The target is a SWIM-type domain-containing protein from the Asgard group.

Target sequence: MSLPSKEVKMLEKEELTQSDIEYFRSKYGKRFVRALRAVEEGRVLEFLFRPSETTKWIVQGKRRAYLVIPGVFCTCRSFYHSVVMEREVQMCYHLLAQAIAEARNQQKRVESTDAERRDMSAELRRTD

Starting nanobody sequence: EVQLVESGGGLVQPGGSLRLSCAASGFTFPLRNIAWFRQAPGKEREFVAESRVANFHDYGASVVGRFTMSRDDSKNTVYLQMNSLRAEDTAVYYCAARSIFSHSDSYDYWGQGTLVTVSS

The two are predicted to dock like this:
């Protein structure tokens, strides 16, 4: 589920060319457009927790935020249904947004504490 | 102990402005969406605005374009700038908190409210 190193290198360029954009739109479809918009809007967050120096990735959706484990997992329904159950796509747009943001260094960094990290873990376990 | 304390309410003329503050303590502020609700006498509580992580904000239809949210994580405070106030904006304004991961109907902490009166 991680981006190939070729694609990471394309994203790391200072500017994406028209042909770069066409490549990603062809391979990822609408998910690329949504992901790029999420990155440009500052919706991809990298939390750094101290003193452990653990990081966690969060993508802000329309109504709630989602935890993203790079290249592995997202807490969204699209990951569960389209990626895991139906296997229609390789990754949800949140995973793609995280990968784009990291490659382009466009994530918003938030510093926090390990106590807050434990609170985050507890919040994720709750069911409404 | 979790506390949400609203301030900045008062009496203002139509067309005027007020700035409300919601100061929070006792929880992990960056991991909470903070919302404003309001309730006028005899009416149901109405969603006003919400500040989300990464400074994303959402607004109720009745206030969009007139009210502006801002958030200062270093001070654990959310602000509501209310411009072009109307008589219909008269209400007690409450702040409320929910997890950034929860559904938008799941507010687990509420303040006591601050009164805003818009009158000639």
């Amino acid at each position: 589920m991680s981006l190939p190193s070729k694609e990471v290198k394309m994203l790391e360029k200072e500017e994406l060319t028209q042909s770069d954009i066409e490549y990603f739109r062809s391979k990822y479809g609408k998910r690329f457009v949504r992901a790029l918009r999420a990155v440009e809007e500052g919706r991809v967050l990298e939390f750094l927790f101290r003193p452990s120096e653990t990081t966690k990735w969060i993508v802000q959706g329309k109504r709630r935020a989602y935890l993203v484990i790079p290249g592995v997992f997202c807490t969204c329904r699209s990951f569960y249904h389209s990626v895991v159950m139906e296997r229609e796509v390789q990754m949800c747009y949140h995973l793609l947004a995280q990968a784009i943001a990291e490659a382009r260094n466009q994530q918003k960094r938030v510093e926090s504490t390990d106590a807050e990290r434990r609170d985050m873990s507890a919040e994720l376990r709750r069911t409404d | 102990e979790v506390q949400l304390v609203e301030s900045g309410g008062g009496l203002v003329q139509p067309g005027g402005s007020l700035r409300l503050s919601c100061a929070a303590s006792g929880f992990t502020f960056p991991l909470r969406n903070i919302a404003w609700f309001r309730q006028a006498p005899g009416k149901e509580r109405e969603f006003v605005a919400e500040s989300r992580v990464a400074n994303f904000h959402d607004y109720g239809a009745s206030v969009v374009g007139r009210f502006t949210m801002s958030r200062d994580d270093s001070k654990n405070t959310v602000y509501l700038q209310m411009n072009s106030l109307r008589a219909e904006d008269t209400a007690v304004y409450y702040c409320a908190a929910r997890s950034i991961f929860s559904h938008s109907d799941s507010y687990d902490y509420w303040g006591q409210g601050t009164l805003v009166t818009v009158s000639s």

Every structure and binding outcome here is computed, and none is measured.

## Step 1

Binder Arg52 hydrogen-bonds to the target's Lys62 backbone, while Ile100 and Phe101 rest on target Ile58 and Ala65, with Phe101 also reaching Tyr66, Met120 and Leu124. Does p.Arg52Met/p.Ile100Leu/p.Phe101Ala sacrifice binding strength?

Yes, predicted strength falls sharply, and the starting design stays. No reliable binding arrangement emerges. Removing the ring probably empties a hydrophobic patch, though the other substitutions may contribute.

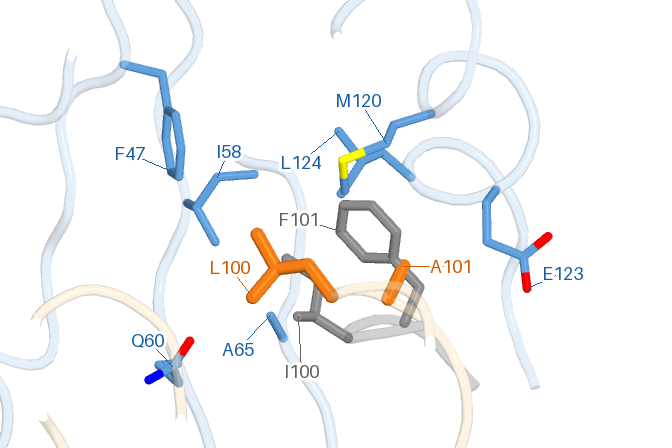
Binder p.Ile100Leu/p.Phe101Ala near target Ile58, Ala65 and Met120, with old side chains gray, new ones orange and target residues blue. The close-ups each come from a single predicted structure, whose polar contacts are dashed; some don't hold up in repeat predictions, and the text doesn't count them.

## Step 2

Binder Arg98 hydrogen-bonds to the target's Arg63 backbone, and binder Ser106 has no lasting contact. Could p.Arg98Glu/p.Ser106Asn cost the binder some of its grip?

Yes, the modelled grip loosens, so both are dropped. Neither new residue engages the target steadily. A salt bridge from binder Asp105 to Arg63 appears, but apparently does not compensate for losing the arginine.

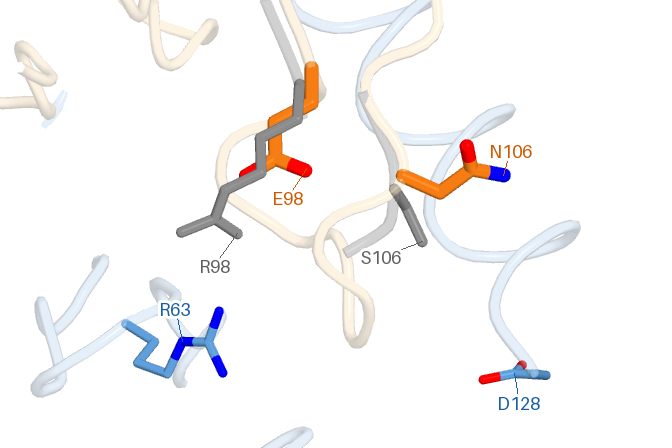
Binder p.Arg98Glu/p.Ser106Asn with target Arg63 and Asp128.

## Step 3

Binder Thr28 touches target Glu116 and hydrogen-bonds to Asp119, while Ile100 lies against target Ile58 and Ala65. Would the p.Thr28His/p.Ile100Thr variant hurt the binder's grip?

Yes, it is predicted to weaken binding and is set aside. His28 keeps the Asp119 bond. Thr100 retains a backbone bond to Ala65 but loses the packing, suggesting that a small polar side chain suits this nonpolar spot poorly.

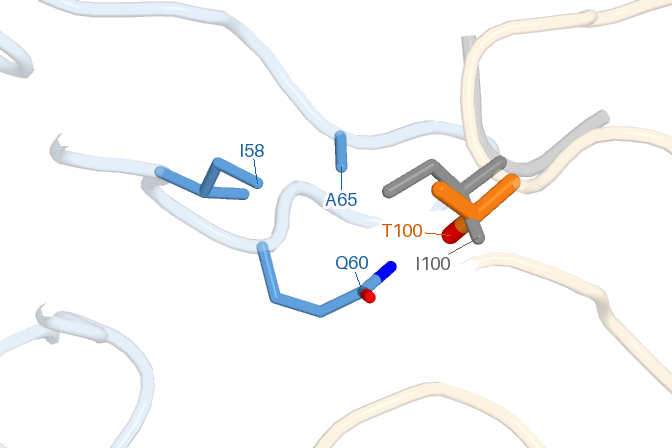
Binder p.Ile100Thr beside target Ile58, Gln60 and Ala65.

## Step 4

Binder Phe101 sits among target Ile58, Ala65, Tyr66, Met120 and Leu124, while Ser102 only grazes target Arg63 and Arg64. Does p.Phe101Gln/p.Ser102Tyr sacrifice binding strength?

Yes, the computed loss is large, and the start remains the best design so far. The binder again cannot be placed with confidence. Polar glutamine is probably a poor replacement for the ring, although the bulky tyrosine may also interfere.

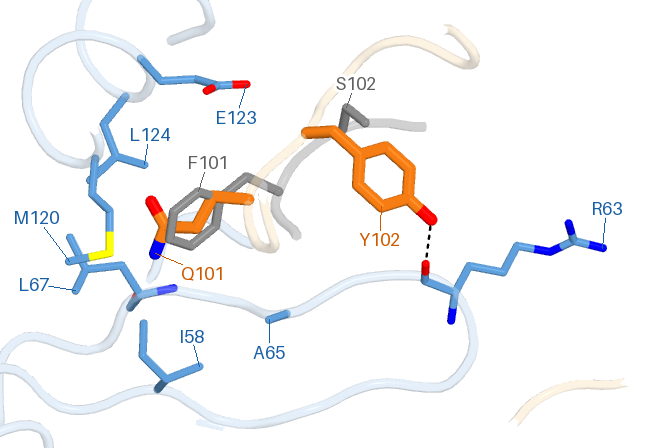
Binder p.Phe101Gln/p.Ser102Tyr near target Ile58, Arg63, Met120 and Leu124.

## Step 5

In the binder's CDR2, Ala54 touches target Leu45, and Phe56 lies along target Glu41, Gly42 and Arg43. Could p.Ala54Gly/p.Phe56Tyr cost the binder some grip?

No, the predicted grip tightens, and both are carried forward. The binder shifts, leaving Gly54 with only faint contacts. Tyr56 hydrogen-bonds to Arg43 and packs against target Gln60, Gly61 and Lys62, while binder Thr28 gains bonds to target Ser112 and Glu116. The added hydroxyl or the repositioning could explain the gain.

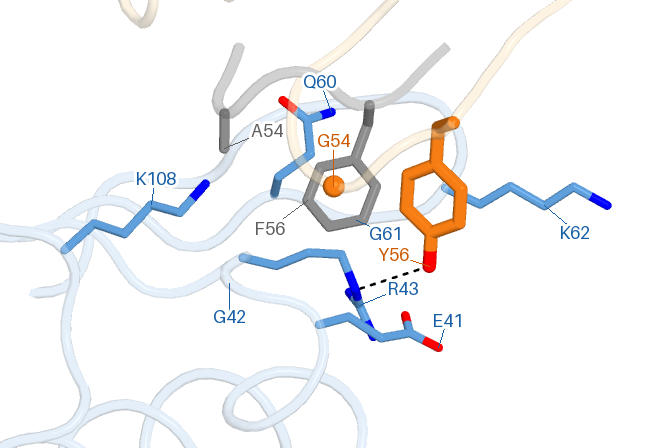
Binder p.Ala54Gly/p.Phe56Tyr near target Glu41, Arg43, Gln60 and Lys62.

## Step 6

Binder Phe27 brushes target Glu116, Leu31 meets target Phe47 and Glu116, and Ile100 rests on target Ile58 and Ala65. Would p.Phe27Asn/p.Leu31Val/p.Ile100Met hurt the grip?

Yes, binding is expected to weaken, so the step 5 design stays. The binder moves, and Asn27 and Val31 make no stable contact. Met100 holds Ala65 but not Ile58. Valine may be too short to reach Phe47.

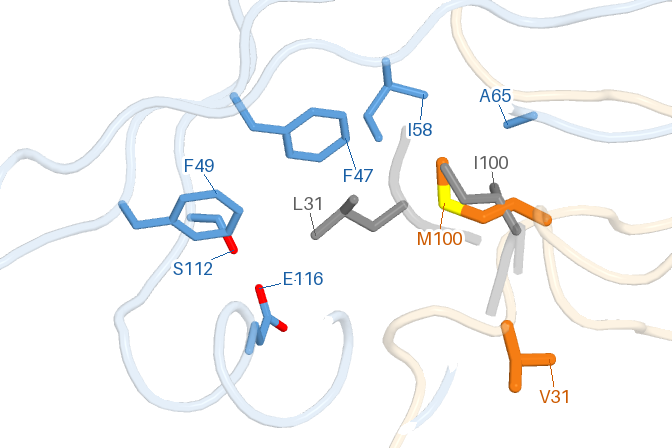
Binder p.Leu31Val/p.Ile100Met with target Phe47, Ile58, Ala65 and Glu116.

## Step 7

Binder Phe27 and Asn33 only skim target Glu116 and Gln60, respectively. Does p.Phe27Leu/p.Asn33Arg sacrifice binding strength?

Yes, predicted strength drops steeply, and the pair is discarded. Leu27 still skims Glu116, Arg33 bonds to the target's Arg63 backbone, and binder Ile100 leaves target Ile58. These modest changes do not explain so large a loss.

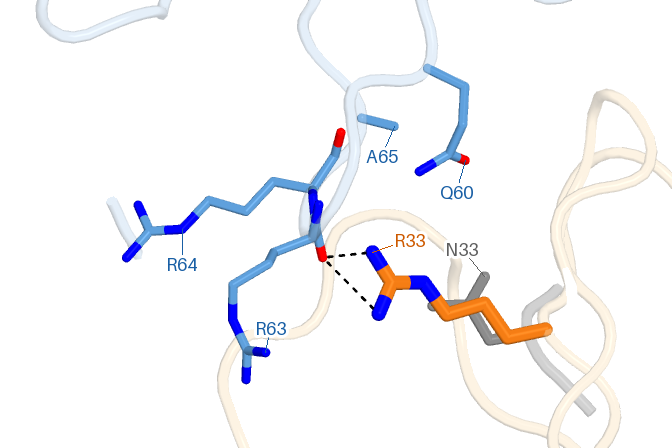
Binder p.Asn33Arg near target Gln60, Arg63 and Arg64.

## Step 8

Binder Leu31 lies against target Phe47 and Glu116, while Ser102 hardly reaches target Glu123. Could p.Leu31Met/p.Ser102Tyr cost the binder some grip?

Yes, the computed grip loosens, and neither is kept. Met31 contacts target Phe47 and Met120, and Tyr102 contacts target Glu123 and Thr127. However, binder Tyr56 loses target Gln60 and binder Phe101 loses target Tyr66, so the new side chains may disturb packing elsewhere.

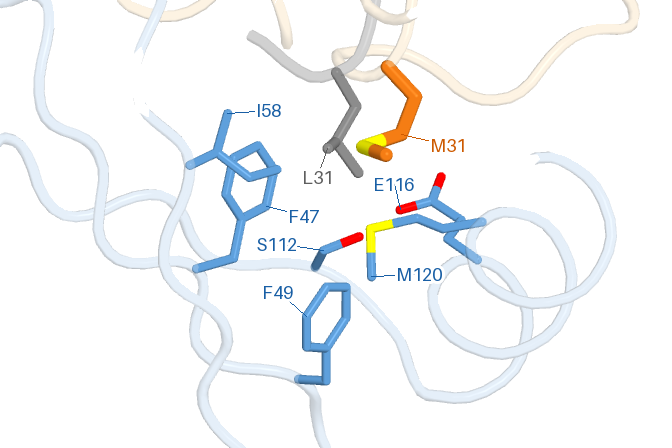
Binder p.Leu31Met beside target Phe47, Glu116 and Met120.

## Step 9

Binder Tyr56 bonds to target Arg43 and covers Gln60 through Lys62, while Ser99 touches target Glu123. Would p.Tyr56Asp/p.Ser99Arg hurt the grip?

Yes, modelled binding weakens, and the step 5 design stands. In a shifted complex, Asp56 scarcely meets Arg43 or Gln60. Arg99 still touches Glu123 but comes close to target Arg126, where repulsion between positive charges is a plausible cost.

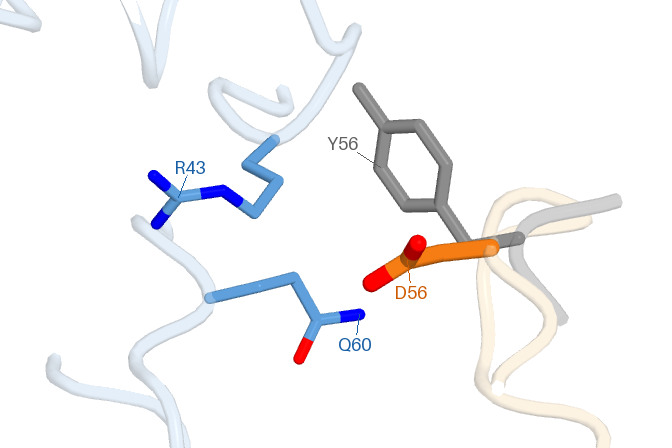
Binder p.Tyr56Asp near target Arg43 and Gln60, with the old binder overlaid on the new pose.

## Step 10

Binder Tyr56 holds target Arg43 and Gln60 through Lys62, and Ser102 brushes target Glu123. Does p.Tyr56Gly/p.Ser102Ala sacrifice binding strength?

No, predicted strength improves, making this the best design so far. Gly56 only grazes target Glu41, and Ala102 grazes target Arg63 and Arg64. The binder resettles, with its Thr28 and Pro30 against target Glu116 and Thr28 bonded to target Asp119. The benefit may come from this new seating, which needs no ring at position 56, although similar contacts appear in step 9 without a gain.

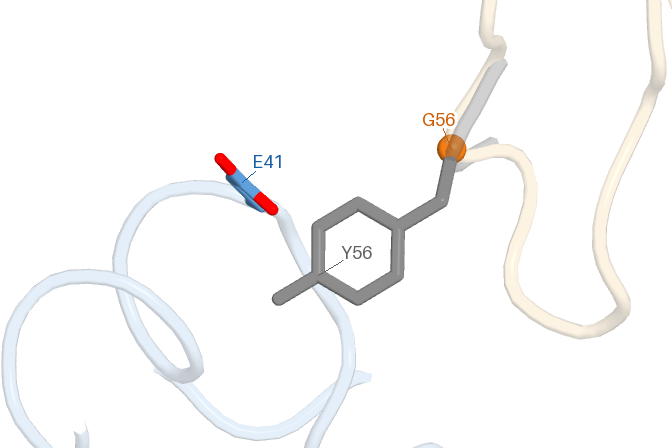
Binder p.Tyr56Gly near target Glu41, with the old binder overlaid on the new pose.

## Step 11

Binder Thr28 touches target Glu116 and hydrogen-bonds to Asp119, while His103 packs against and bonds to target Arg64. Could p.Thr28Asn/p.His103Glu cost the binder some grip?

Yes, the grip is predicted to loosen, so both are dropped. Asn28 keeps only Glu116, and Glu103 trades Arg64 for a salt bridge with target Arg63. The lost hydrogen bonds probably outweigh the new charge pair.

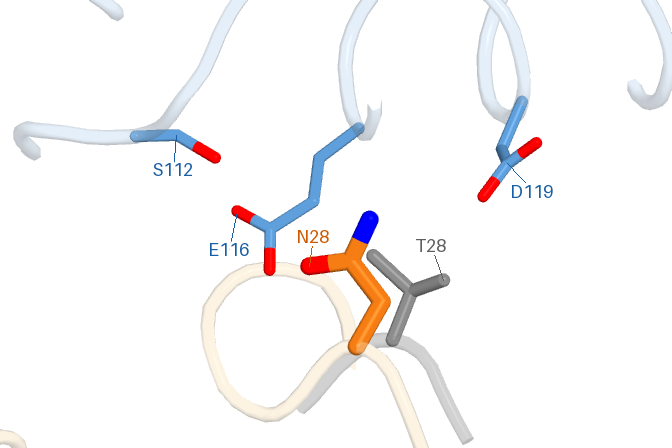
Binder p.Thr28Asn beside target Ser112, Glu116 and Asp119.

## Step 12

Binder Ser99 hydrogen-bonds to target Glu123, and Ile100 holds target Ala65 through packing and a backbone bond. Would p.Ser99Ile/p.Ile100Phe hurt the grip?

Yes, computed binding is much weaker, and the step 10 design stays. Phe100 spreads across target Leu45, Phe47, Ile58, Gln60, Ala65 and Met120, but the backbone bond disappears and Ile99 disengages. Binder Thr28 also loses its bond to target Asp119. Broader packing apparently cannot replace these polar links.

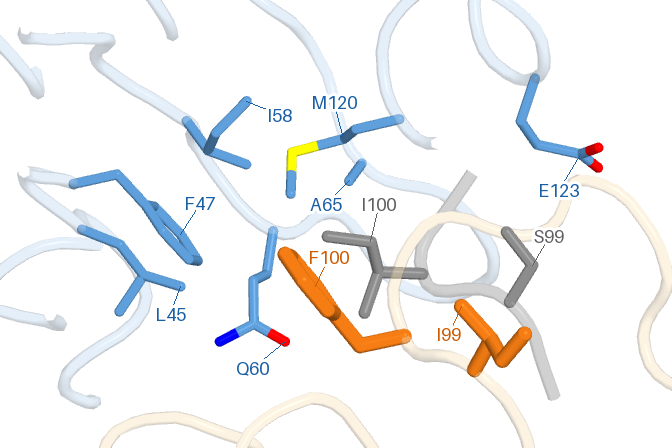
Binder p.Ser99Ile/p.Ile100Phe among target Phe47, Ile58, Ala65 and Glu123.

## Step 13

Binder Arg98 now only brushes target Arg63, while Ser99 bonds to target Glu123. Does p.Arg98Gly/p.Ser99Asp sacrifice binding strength?

Yes, a great deal of predicted strength is lost, and neither is kept. The binder shifts, Gly98 has no steady partner, and Asp99 puts a negative charge against Glu123. Repulsion is a likely cause, and glycine may also loosen CDR3.

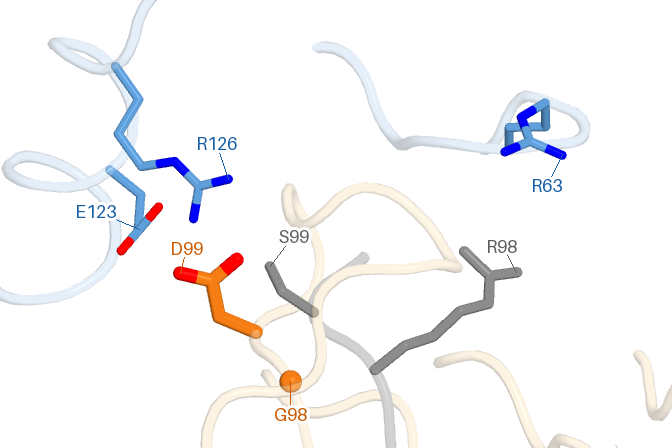
Binder p.Arg98Gly/p.Ser99Asp near target Arg63, Glu123 and Arg126.

## Step 14

Binder Pro30 touches target Glu116, His103 bonds to target Arg64, and Ser104 pairs backbone to backbone with target Arg63. Could p.Pro30Ile/p.His103Asp/p.Ser104Arg cost the binder some grip?

No, the modelled grip tightens, and all three are carried forward. Ile30 adds target Phe47, Val110 and Ser112, Asp103 forms salt bridges with Arg63 and Arg64, and Arg104 preserves the backbone bond. Added nonpolar packing and complementary charge probably both help, but their effects cannot be separated.

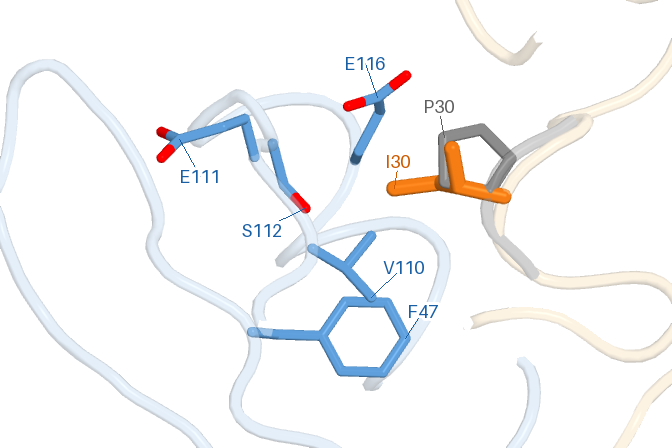
Binder p.Pro30Ile beside target Phe47, Val110, Ser112 and Glu116.

## Step 15

Binder Leu31 contacts target Phe47, Asp119, Met120 and Glu123, while Phe101 contacts target Ile58, Ala65, Met120, Glu123 and Leu124. Would p.Leu31Gly/p.Phe101Val hurt the grip?

Yes, binding is expected to weaken greatly, so the step 14 design stays. Gly31 hardly reaches Phe47, Val101 misses Ile58, and the binder shifts its Thr28 off target Glu116 and Asp119. The smaller side chains probably leave the hydrophobic center underfilled.

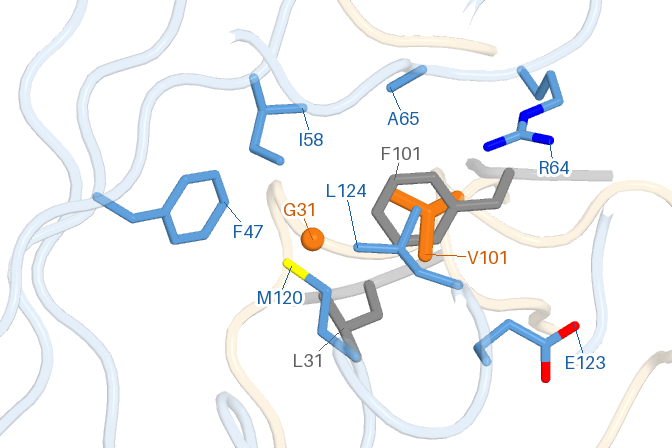
Binder p.Leu31Gly/p.Phe101Val among target Phe47, Ile58, Met120 and Leu124.

## Step 16

Binder Leu31 spans target Phe47 and the helix bearing Asp119, Met120 and Glu123, while Asn33 skims target Gln60. Does p.Leu31Ile/p.Asn33Phe sacrifice binding strength?

Yes, predicted strength falls sharply, and the pair is discarded. Ile31 keeps only Asp119 and Met120. Phe33 meets target Gln60 and Arg64, but binder Ile30 loses target Val110, and binder Arg52 loses target Glu41 and Arg43. Altered branching at 31 or bulk at 33 may unsettle the neighboring contacts.

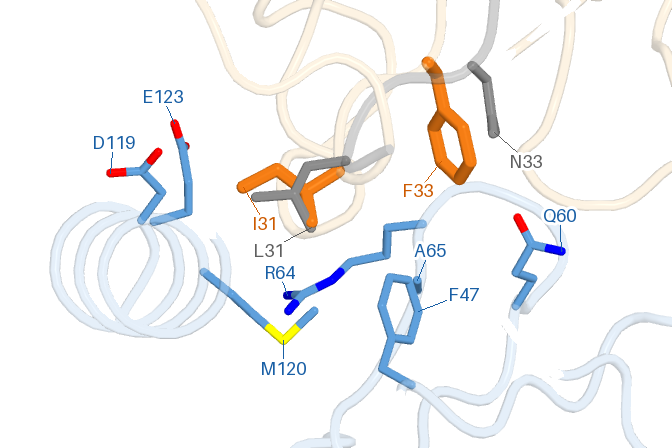
Binder p.Leu31Ile/p.Asn33Phe near target Phe47, Gln60, Arg64 and Met120.

## What the predictions favor

The best design overall comes from step 14 and carries p.Pro30Ile/p.Ala54Gly/p.Phe56Gly/p.Ser102Ala/p.His103Asp/p.Ser104Arg. It is predicted to bind far better than the start, with a confidently modelled interface.

Final sequence: EVQLVESGGGLVQPGGSLRLSCAASGFTFILRNIAWFRQAPGKEREFVAESRVGNGHDYGASVVGRFTMSRDDSKNTVYLQMNSLRAEDTAVYYCAARSIFADRDSYDYWGQGTLVTVSS

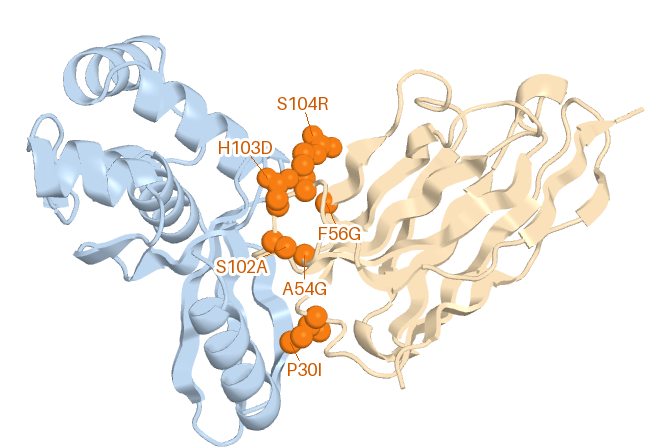
The whole final complex, with the target pale blue, the binder pale orange and side chains that differ from the start as orange spheres.

The predictions favor nonpolar binder side chains, Ile30, Leu31 and Phe101, across target Phe47, Ile58, Val110, Met120 and Leu124, with binder Ile100 packed and backbone-bonded to target Ala65. Around this center, they favor small hydroxyl residues at binder 28 and 99 for target Asp119 and Glu123. Acidic residues suit the target's arginines: binder Asp103 pairs with Arg63 and Arg64, Asp105 with Arg63, and Asp58 with Arg43. In CDR2, binder Arg52 and Val53 hold the surface around target Gln60, while glycine serves at 54 and 56.

Designs fare worse in prediction when they shrink binder Phe101, replace Leu31 or Ile100, remove Arg98, add bulk at 33, or put charge or bulk at 99. Because every step combines substitutions, these preferences for individual positions remain inferences.